# Designing a nanobody against a Flammeovirga protein

The target is an RNA polymerase alpha subunit C-terminal domain-containing protein from Flammeovirga.

Target sequence, possibly a single domain: MLEYSKIILKKVSFDRHLFLKELRKSLGILSINEVLSLRSWGKITFPKFAFMIQNECNKQISTYALVG

Starting nanobody, numbered sequentially like the target: QVQLQESGGGLVQAGGSLRLSCAASGSTDGIILTGWYRQAPGKEREFVATIFDGGDTGYADSVKGRFTISRDNAKNTVYLQMNSLKPEDTAVYYCAVLTLGRSGSSGLTTYWGQGTQVTVSS

Folding the sequences together gives this model.
Amino acid sequence: MLEYSKIILKKVSFDRHLFLKELRKSLGILSINEVLSLRSWGKITFPKFAFMIQNECNKQISTYALVG
Amino acid sequence: QVQLQESGGGLVQAGGSLRLSCAASGSTDGIILTGWYRQAPGKEREFVATIFDGGDTGYADSVKGRFTISRDNAKNTVYLQMNSLKPEDTAVYYCAVLTLGRSGSSGLTTYWGQGTQVTVSS
């Protein structure tokens, strides 16, 4: 799941709106450890989207407190 | 193990402001985030705002632009500044800390405070 998400995000990184769409899809299916990894990897790999990646990942991670 | 003590709740008119405080004590190892969650009568507890160990923040869409989370590391205290309050913000507000196990376990543990009531009158 995580590695597939990385491949997709690389392929759509040319377009901010498509990137955000695919990022949100990935966050809906990834585990917390995968989201933590995606946040770190994504901020390094896509510096121009770092704020977007941080915001979307952090929102998803915050919901895990409710289930943990 | 973490203990959390909330304060700052109360009754306020719509459009008003409140500042909630969450003082933490105990072990801080493995903390991913500290934050605020709320539960209105008859509803499930929901995410409001969080601050991560590195300082990044996250907000629910319903509170963006109105609420601000911050941290005072010297006091081990996290604050929620709530502005432009609405009757729909009425809830018990809980402070929470999310931790991940030290041994590399995938076990998540959430420590909760006892909650503080916020009531916003119209």

All structures and binding effects here are computed, not measured.

## Design 1

The starting nanobody, our first reference, receives Phe52Gln, Asp56Ser, Leu100Asn and Thr110Ser. Phe52 packs against target Asn58 and Ile61, Asp56 hydrogen-bonds to target Gln54, Leu100 grazes target Asn33, and Thr110 hydrogen-bonds to the backbone of target Ala65.

The design ranks far lower, with no reliable binding pose. Shrinking several interface side chains together may remove too much packing.

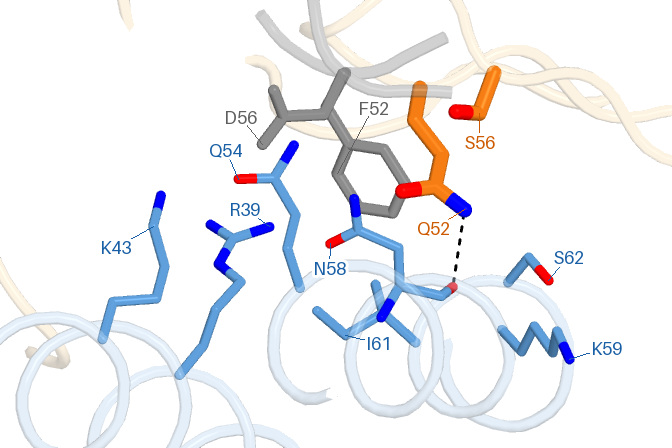
Phe52Gln and Asp56Ser near target Gln54, Asn58 and Ile61, with old side chains gray, new ones orange and target residues blue. The close-ups each come from a single predicted structure, whose polar contacts are dashed; the description keeps to bonds found in a majority of the models.

## Design 2

The substitutions are Ile32Leu and Gly104Pro. Binder Ile32 only brushes target Ile32 and Ile61, while Gly104 has no lasting contact.

The ranking is essentially unchanged, and the reference stays. Leu32 reaches target Leu36 without evident benefit, and Pro104 remains off the interface.

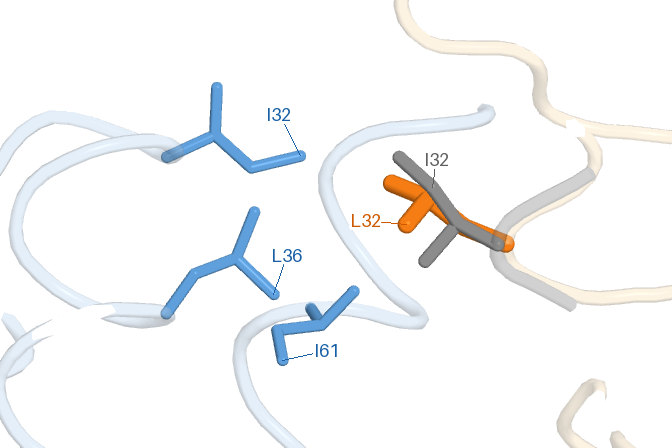
Ile32Leu near target Ile32, Leu36 and Ile61.

## Design 3

Leu33Tyr, Ser106Leu and Thr110Lys come together. Leu33 rests on target Ile61 and Ser62, Ser106 skims target Asn33, and Thr110 meets target Ala65.

By the model, this nanobody is much less likely to bind, and its placement is uncertain. A long, charged lysine may fit poorly beside the target alanine, though either companion could be responsible.

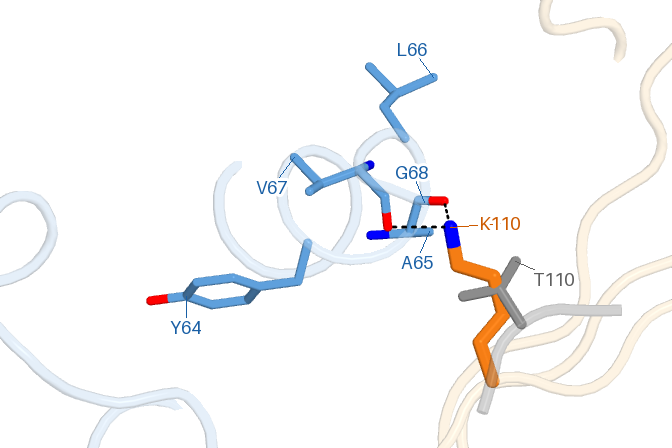
Thr110Lys near target Tyr64, Ala65 and Leu66.

## Design 4

Ile32Leu returns with Leu108Tyr in CDR3. Binder Ile32 lightly touches target Ile32 and Ile61, and Leu108 packs against target Ile32.

The pair is predicted to stabilize the complex and becomes the reference. Leu32 contacts target Leu36 and Ile61. Tyr108 packs against target Ile32 and Tyr64 and hydrogen-bonds to the latter's backbone, while binder Thr110 loses its bond to target Ala65. Since Ile32Leu appeared neutral in design 2, the tyrosine is the likelier contributor.

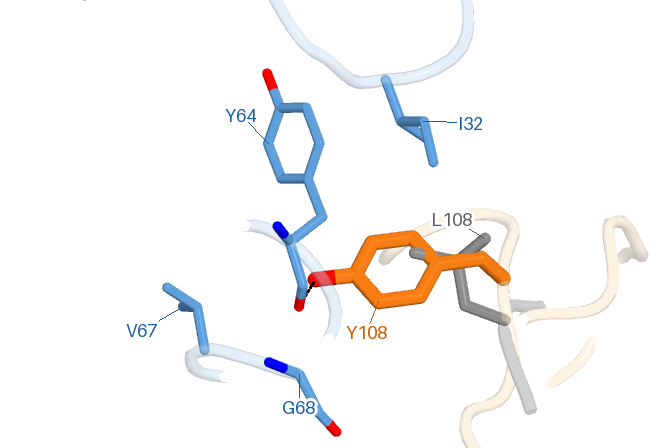
Leu108Tyr near target Ile32, Tyr64 and Val67.

## Design 5

This design combines Leu32Thr, Phe52Tyr, Asp56Glu and Leu100Ala. Both leucines lie against target Leu36, with Leu32 also reaching target Ile61. Phe52 covers target Asn58 and Ile61, and Asp56 bonds to target Gln54.

The combination is computed to be strongly unfavorable, and no dependable pose emerges. Shortening both leucines plausibly uncovers target Leu36, although the CDR2 changes may also matter.

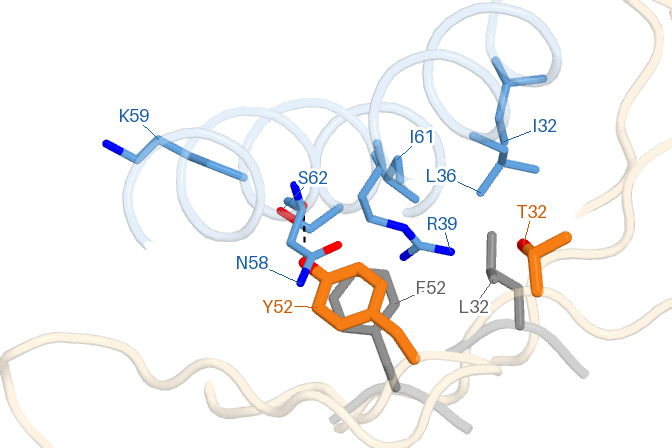
Phe52Tyr and Leu32Thr near target Leu36, Asn58 and Ile61.

## Design 6

Gly58Ala, Ser103Leu and Ser106Gly alter largely unengaged binder positions: only Ser106 touches the target, faintly, at Ile32.

The design ranks far higher, and all three substitutions carry forward. Ala58 now packs against target Asn58 and Lys59, whereas Leu103 makes no steady contact and Gly106 grazes target Asn33. Alanine's methyl group may fill a gap and stiffen CDR2, but its effect is not isolated.

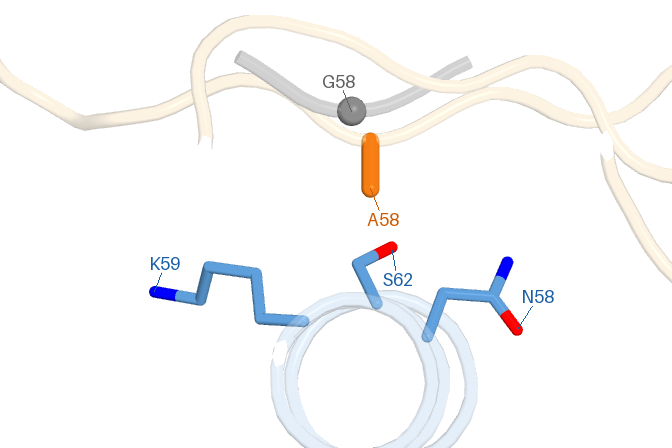
Gly58Ala near target Asn58, Lys59 and Ser62.

## Design 7

Next come Gly106Ser and Tyr108Gln. Gly106 skims target Asn33, while Tyr108 packs against target Ile32, Tyr64 and Gly68 and bonds to the Tyr64 backbone.

Binding is about as likely as before, by the model, so the reference stands. Ser106 has no steady contact. Gln108 gives up the packing but keeps the hydrogen bond, and binder Thr110 regains its bond to target Ala65. Backbone bonding may therefore compensate for losing the ring.

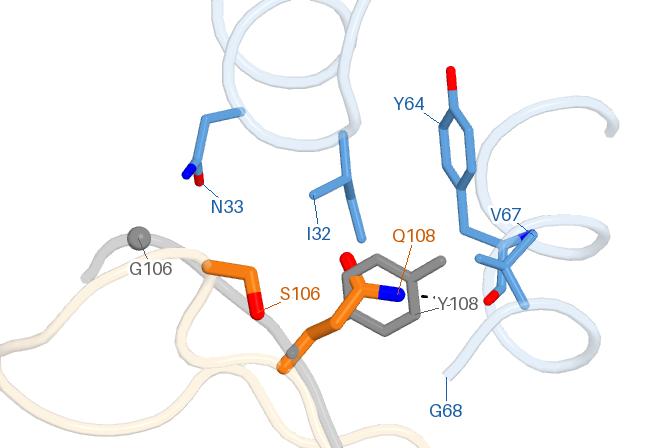
Tyr108Gln and Gly106Ser near target Ile32, Asn33 and Tyr64.

## Design 8

The substitutions are Asp56Leu, Leu98Tyr, Gly106Lys and Thr110Leu. Asp56 contacts target Gln54 and bonds to target Asn58. In CDR3, Leu98 nestles against target Ile32, Tyr64 and Ala65, Gly106 brushes target Asn33, and Thr110 touches target Ala65.

Together they are predicted to destabilize the complex severely, leaving its geometry unresolved. Leucine cannot replace aspartate's hydrogen bond, and the larger CDR3 residues may crowd the interface.

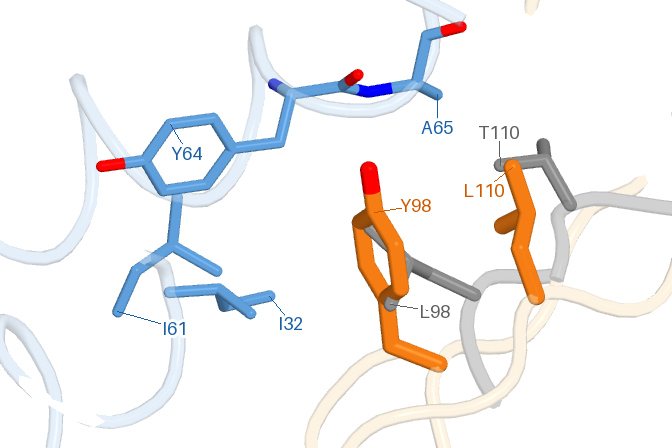
Leu98Tyr and Thr110Leu near target Ile32, Tyr64 and Ala65.

## Design 9

Here Phe52Thr and Asp56Ser accompany Leu100Gln and Tyr108Phe. Phe52 and Asp56 meet the target around Asn58, Leu100 covers target Leu36, and Tyr108 bonds to the backbone of target Tyr64.

This design falls far below the reference and yields no trustworthy pose. Phenylalanine lacks tyrosine's hydrogen-bonding hydroxyl, and reduced hydrophobic packing at binder positions 52 and 100 could add to the cost.

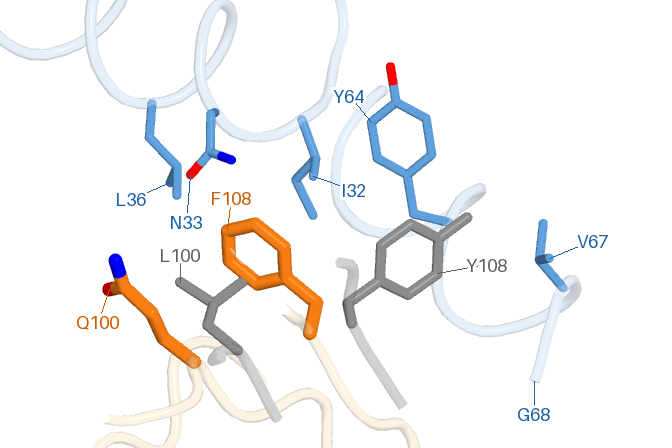
Tyr108Phe and Leu100Gln near target Ile32, Leu36 and Tyr64.

## Design 10

Thr50Ser, Phe52Tyr, Leu98Pro and Leu100Ile are introduced. Thr50 hydrogen-bonds to target Ser62. Phe52, Leu98 and Leu100 rest on target surfaces that include Ile61, Tyr64 and Leu36, respectively.

The computed effect is highly unfavorable, without a convincing pose. Three changes are conservative, but proline removes a backbone hydrogen-bond donor and may distort the base of CDR3.

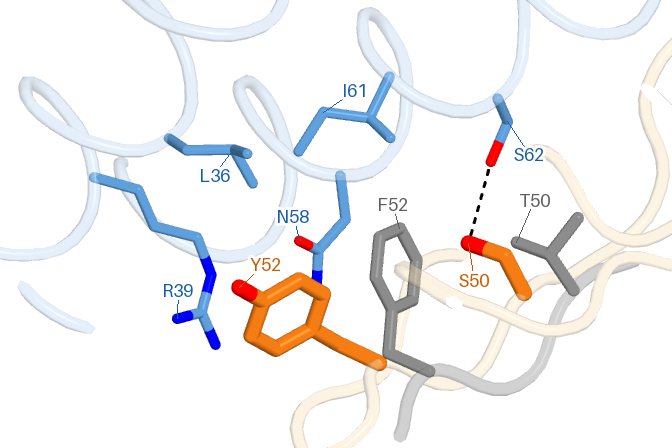
Phe52Tyr and Thr50Ser near target Asn58, Ile61 and Ser62.

## Design 11

This design carries Thr50Gln, Phe52Ser and Gly106Tyr. Thr50 bonds to target Ser62, Phe52 lies over target Asn58 and Ile61, and Gly106 grazes target Asn33.

Binding becomes much less likely, by the model, which cannot settle on a pose. Serine probably leaves the ring's space unfilled, and glutamine may be too long for threonine's bond.

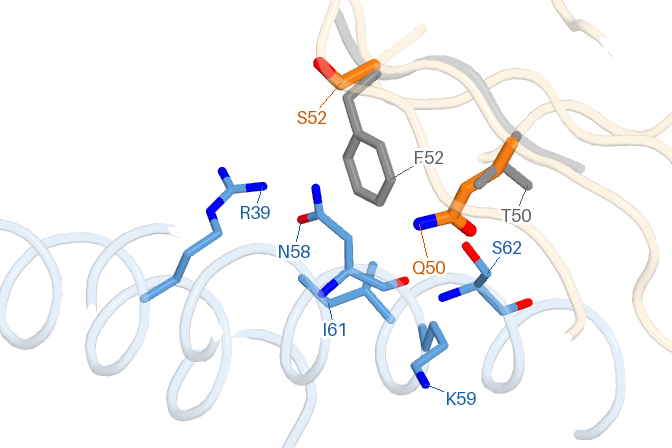
Thr50Gln and Phe52Ser, overlaid on the reference pose, near target Asn58, Ile61 and Ser62.

## Design 12

Leu33Phe joins Asp53Ser, Thr99Arg and Gly104Pro. Leu33 in CDR1 packs against target Ile61, and the other three have no persistent target contact.

The set is computed to be favorable and becomes the reference. Phe33 spans target Ile61, Ser62 and Ala65, although binder Tyr37 stops packing against Ser62. Ser53 and Arg99 stay clear, and Pro104 merely brushes target Asn33. The ring's broader coverage of the helix is a plausible, unisolated cause.

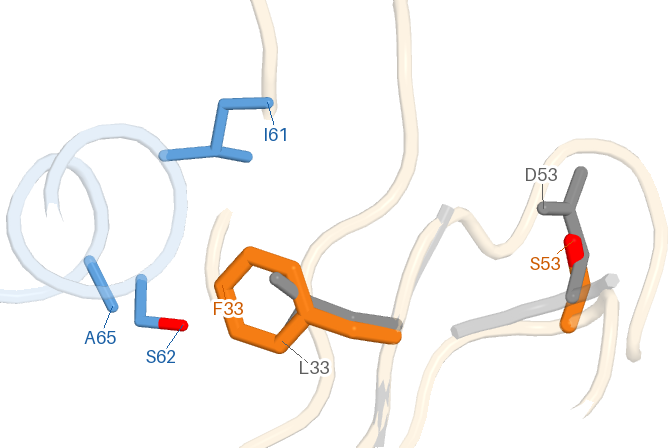
Leu33Phe and Asp53Ser, with target Ile61, Ser62 and Ala65.

## Design 13

Thr50Gln and Phe52Met both alter CDR2, where Thr50 bonds to target Ser62 and Phe52 covers target Asn58 and Ile61.

A large destabilization of the complex is predicted. Gln50 touches target Ser62 without bonding, and Met52 retains only target Ile61. Binder Ala58 loses its packing, and binder Asp61 its salt bridge to target Lys59, suggesting that this edge of the interface loosens.

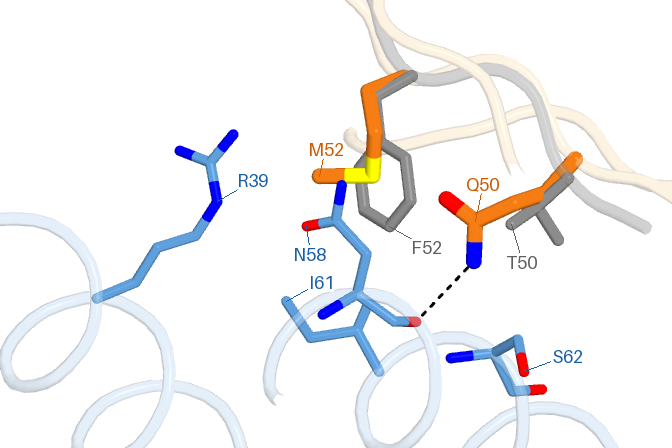
Phe52Met and Thr50Gln near target Asn58, Ile61 and Ser62.

## Design 14

The substitutions are Phe33Leu, Phe52Trp and Ala58Asp. Phe33 spans target Ile61, Ser62 and Ala65. Phe52 contacts target Asn58 and Ile61, and Ala58 contacts target Asn58 and Lys59.

The result ranks much lower. Leu33 keeps only target Ile61, Trp52 keeps phenylalanine's partners, and Asp58 bonds to the backbone of target Lys59. Binder Asp56 trades its salt bridge to target Arg39 and bond to target Asn58 for a bond to target Gln54. Added bulk may displace CDR2.

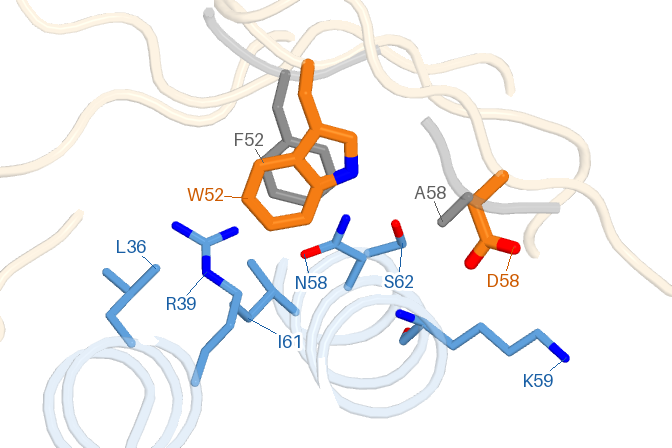
Phe52Trp and Ala58Asp near target Arg39, Asn58, Lys59 and Ile61.

## Design 15

Phe52Leu comes with Leu98Ser and Tyr108Leu. Phe52 covers target Asn58 and Ile61. Leu98 and Tyr108 share target Ile32 and Tyr64, and Tyr108 bonds to the backbones of target Tyr64 and Val67.

These substitutions are computed to be very unfavorable. Leu52 loses target Ile61, Ser98 only skims target Ala65, and Leu108 packs without hydrogen bonding. Smaller side chains probably leave both regions underfilled.

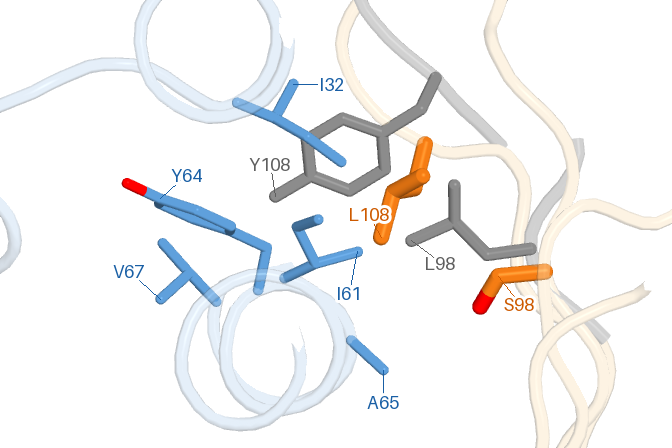
Tyr108Leu and Leu98Ser near target Ile32, Tyr64 and Ala65.

## Design 16

Now come Phe33Thr, Tyr59Asn and Pro104Arg. Phe33 covers target Ile61, Ser62 and Ala65, while Tyr59 and Pro104 graze target Lys59 and Asn33, respectively.

The design ranks lower. Asn59 and Arg104 keep those faint contacts, but Thr33 hardly reaches target Ile61, making lost ring packing the likeliest explanation.

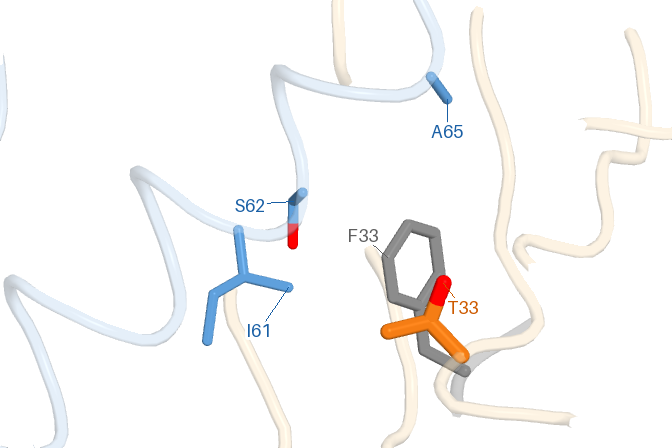
Phe33Thr near target Ile61, Ser62 and Ala65.

## Design 17

Phe52Asp and Tyr108Arg replace the rings that lie against target Asn58 and Ile61 and against target Ile32 and Tyr64, respectively.

The pair is predicted to destabilize the complex greatly, and no credible pose results. Burying charges against hydrophobic side chains is costly, which could explain this at either site.

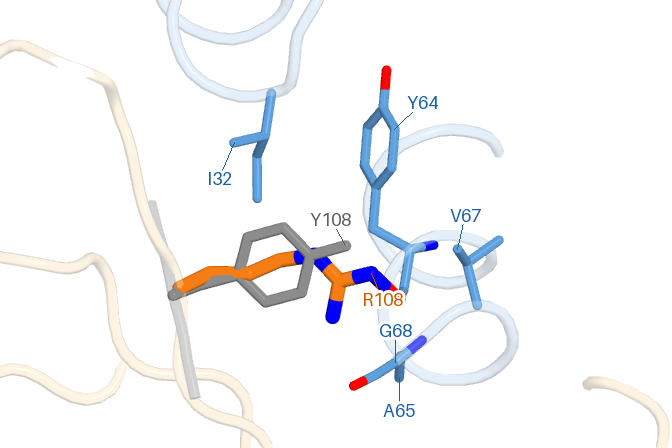
Tyr108Arg near target Ile32, Tyr64 and Val67.

## Design 18

This design combines Leu32Met, Phe33Gln, Leu98Met and Tyr108Gln. Leu32 touches target Leu36, Phe33 covers the target around Ile61, and Leu98 and Tyr108 meet target Ile32 and Tyr64.

The model finds binding far less likely and the pose indeterminate. Gln108 was tolerated in design 7, so losing Phe33 or swapping the leucines for flexible methionines may matter more.

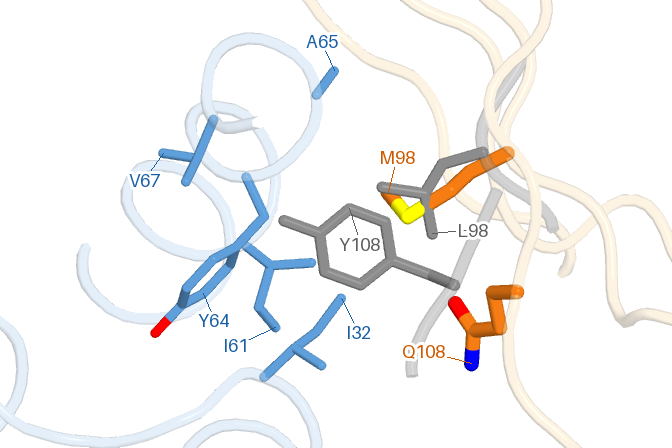
Tyr108Gln and Leu98Met, overlaid on the reference pose, near target Ile32, Tyr64 and Ala65.

## Design 19

Leu32Tyr and Thr110Leu enlarge the residues packed against target Leu36 and Ala65, respectively.

The ranking drops sharply. Both contacts persist, and Tyr32 hydrogen-bonds to target Arg39. However, binder Asp56 loses its links to target Arg39 and Asn58, and binder Phe33 leaves target Ala65. Tyrosine may compete for the arginine, or extra bulk may shift the binder.

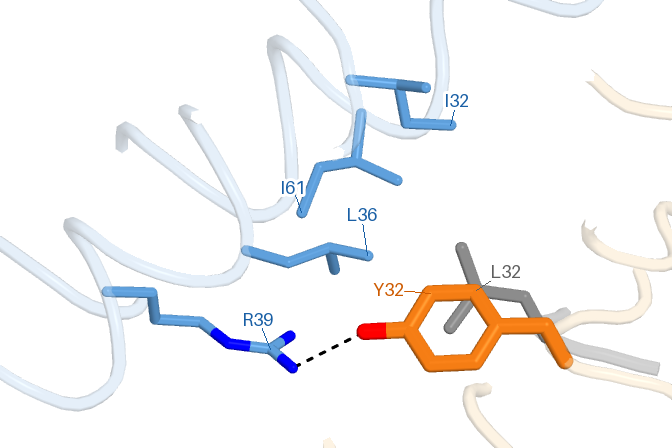
Leu32Tyr near target Leu36, Arg39 and Ile61.

## What the target wants

Design 12 is the overall best. It ranks far above the start, has a confidently predicted interface, and retains the substitutions from designs 4 and 6.

Final sequence: QVQLQESGGGLVQAGGSLRLSCAASGSTDGILFTGWYRQAPGKEREFVATIFSGGDTAYADSVKGRFTISRDNAKNTVYLQMNSLKPEDTAVYYCAVLRLGRLPSGGYTTYWGQGTQVTVSS

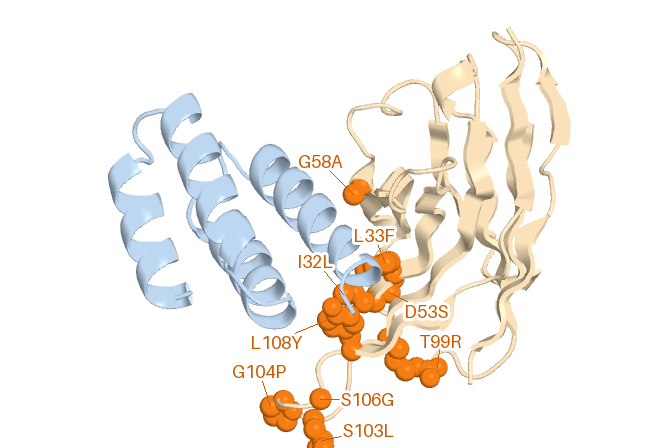
The final complex, with the target pale blue, the binder pale orange and side chains that differ from the start as orange spheres.

The predictions favor hydrophobic coverage of the target's helices. Binder Phe33 and Phe52 flank target Ile61, Leu32 and Leu100 cover target Leu36, and Leu98 meets target Ile32, Tyr64 and Ala65. Every design replacing Phe52 ranks far lower, though none changes it alone.

They also favor well-placed polar groups: binder Thr50 for target Ser62, Asp56 for target Arg39 and Asn58, and tyrosine, or possibly glutamine, at binder position 108 for the target Tyr64 backbone. Compact residues appear to suit binder positions 58 and 110. Framework Tyr37, Arg45, Phe47 and Trp112, never varied, contact the target around Ser62, Ala65 and Leu66, while framework Asp61 pairs with target Lys59.

The predictions argue against shrinking the hydrophobic residues, placing charges against their patches, or adding bulk that disturbs binder Asp56.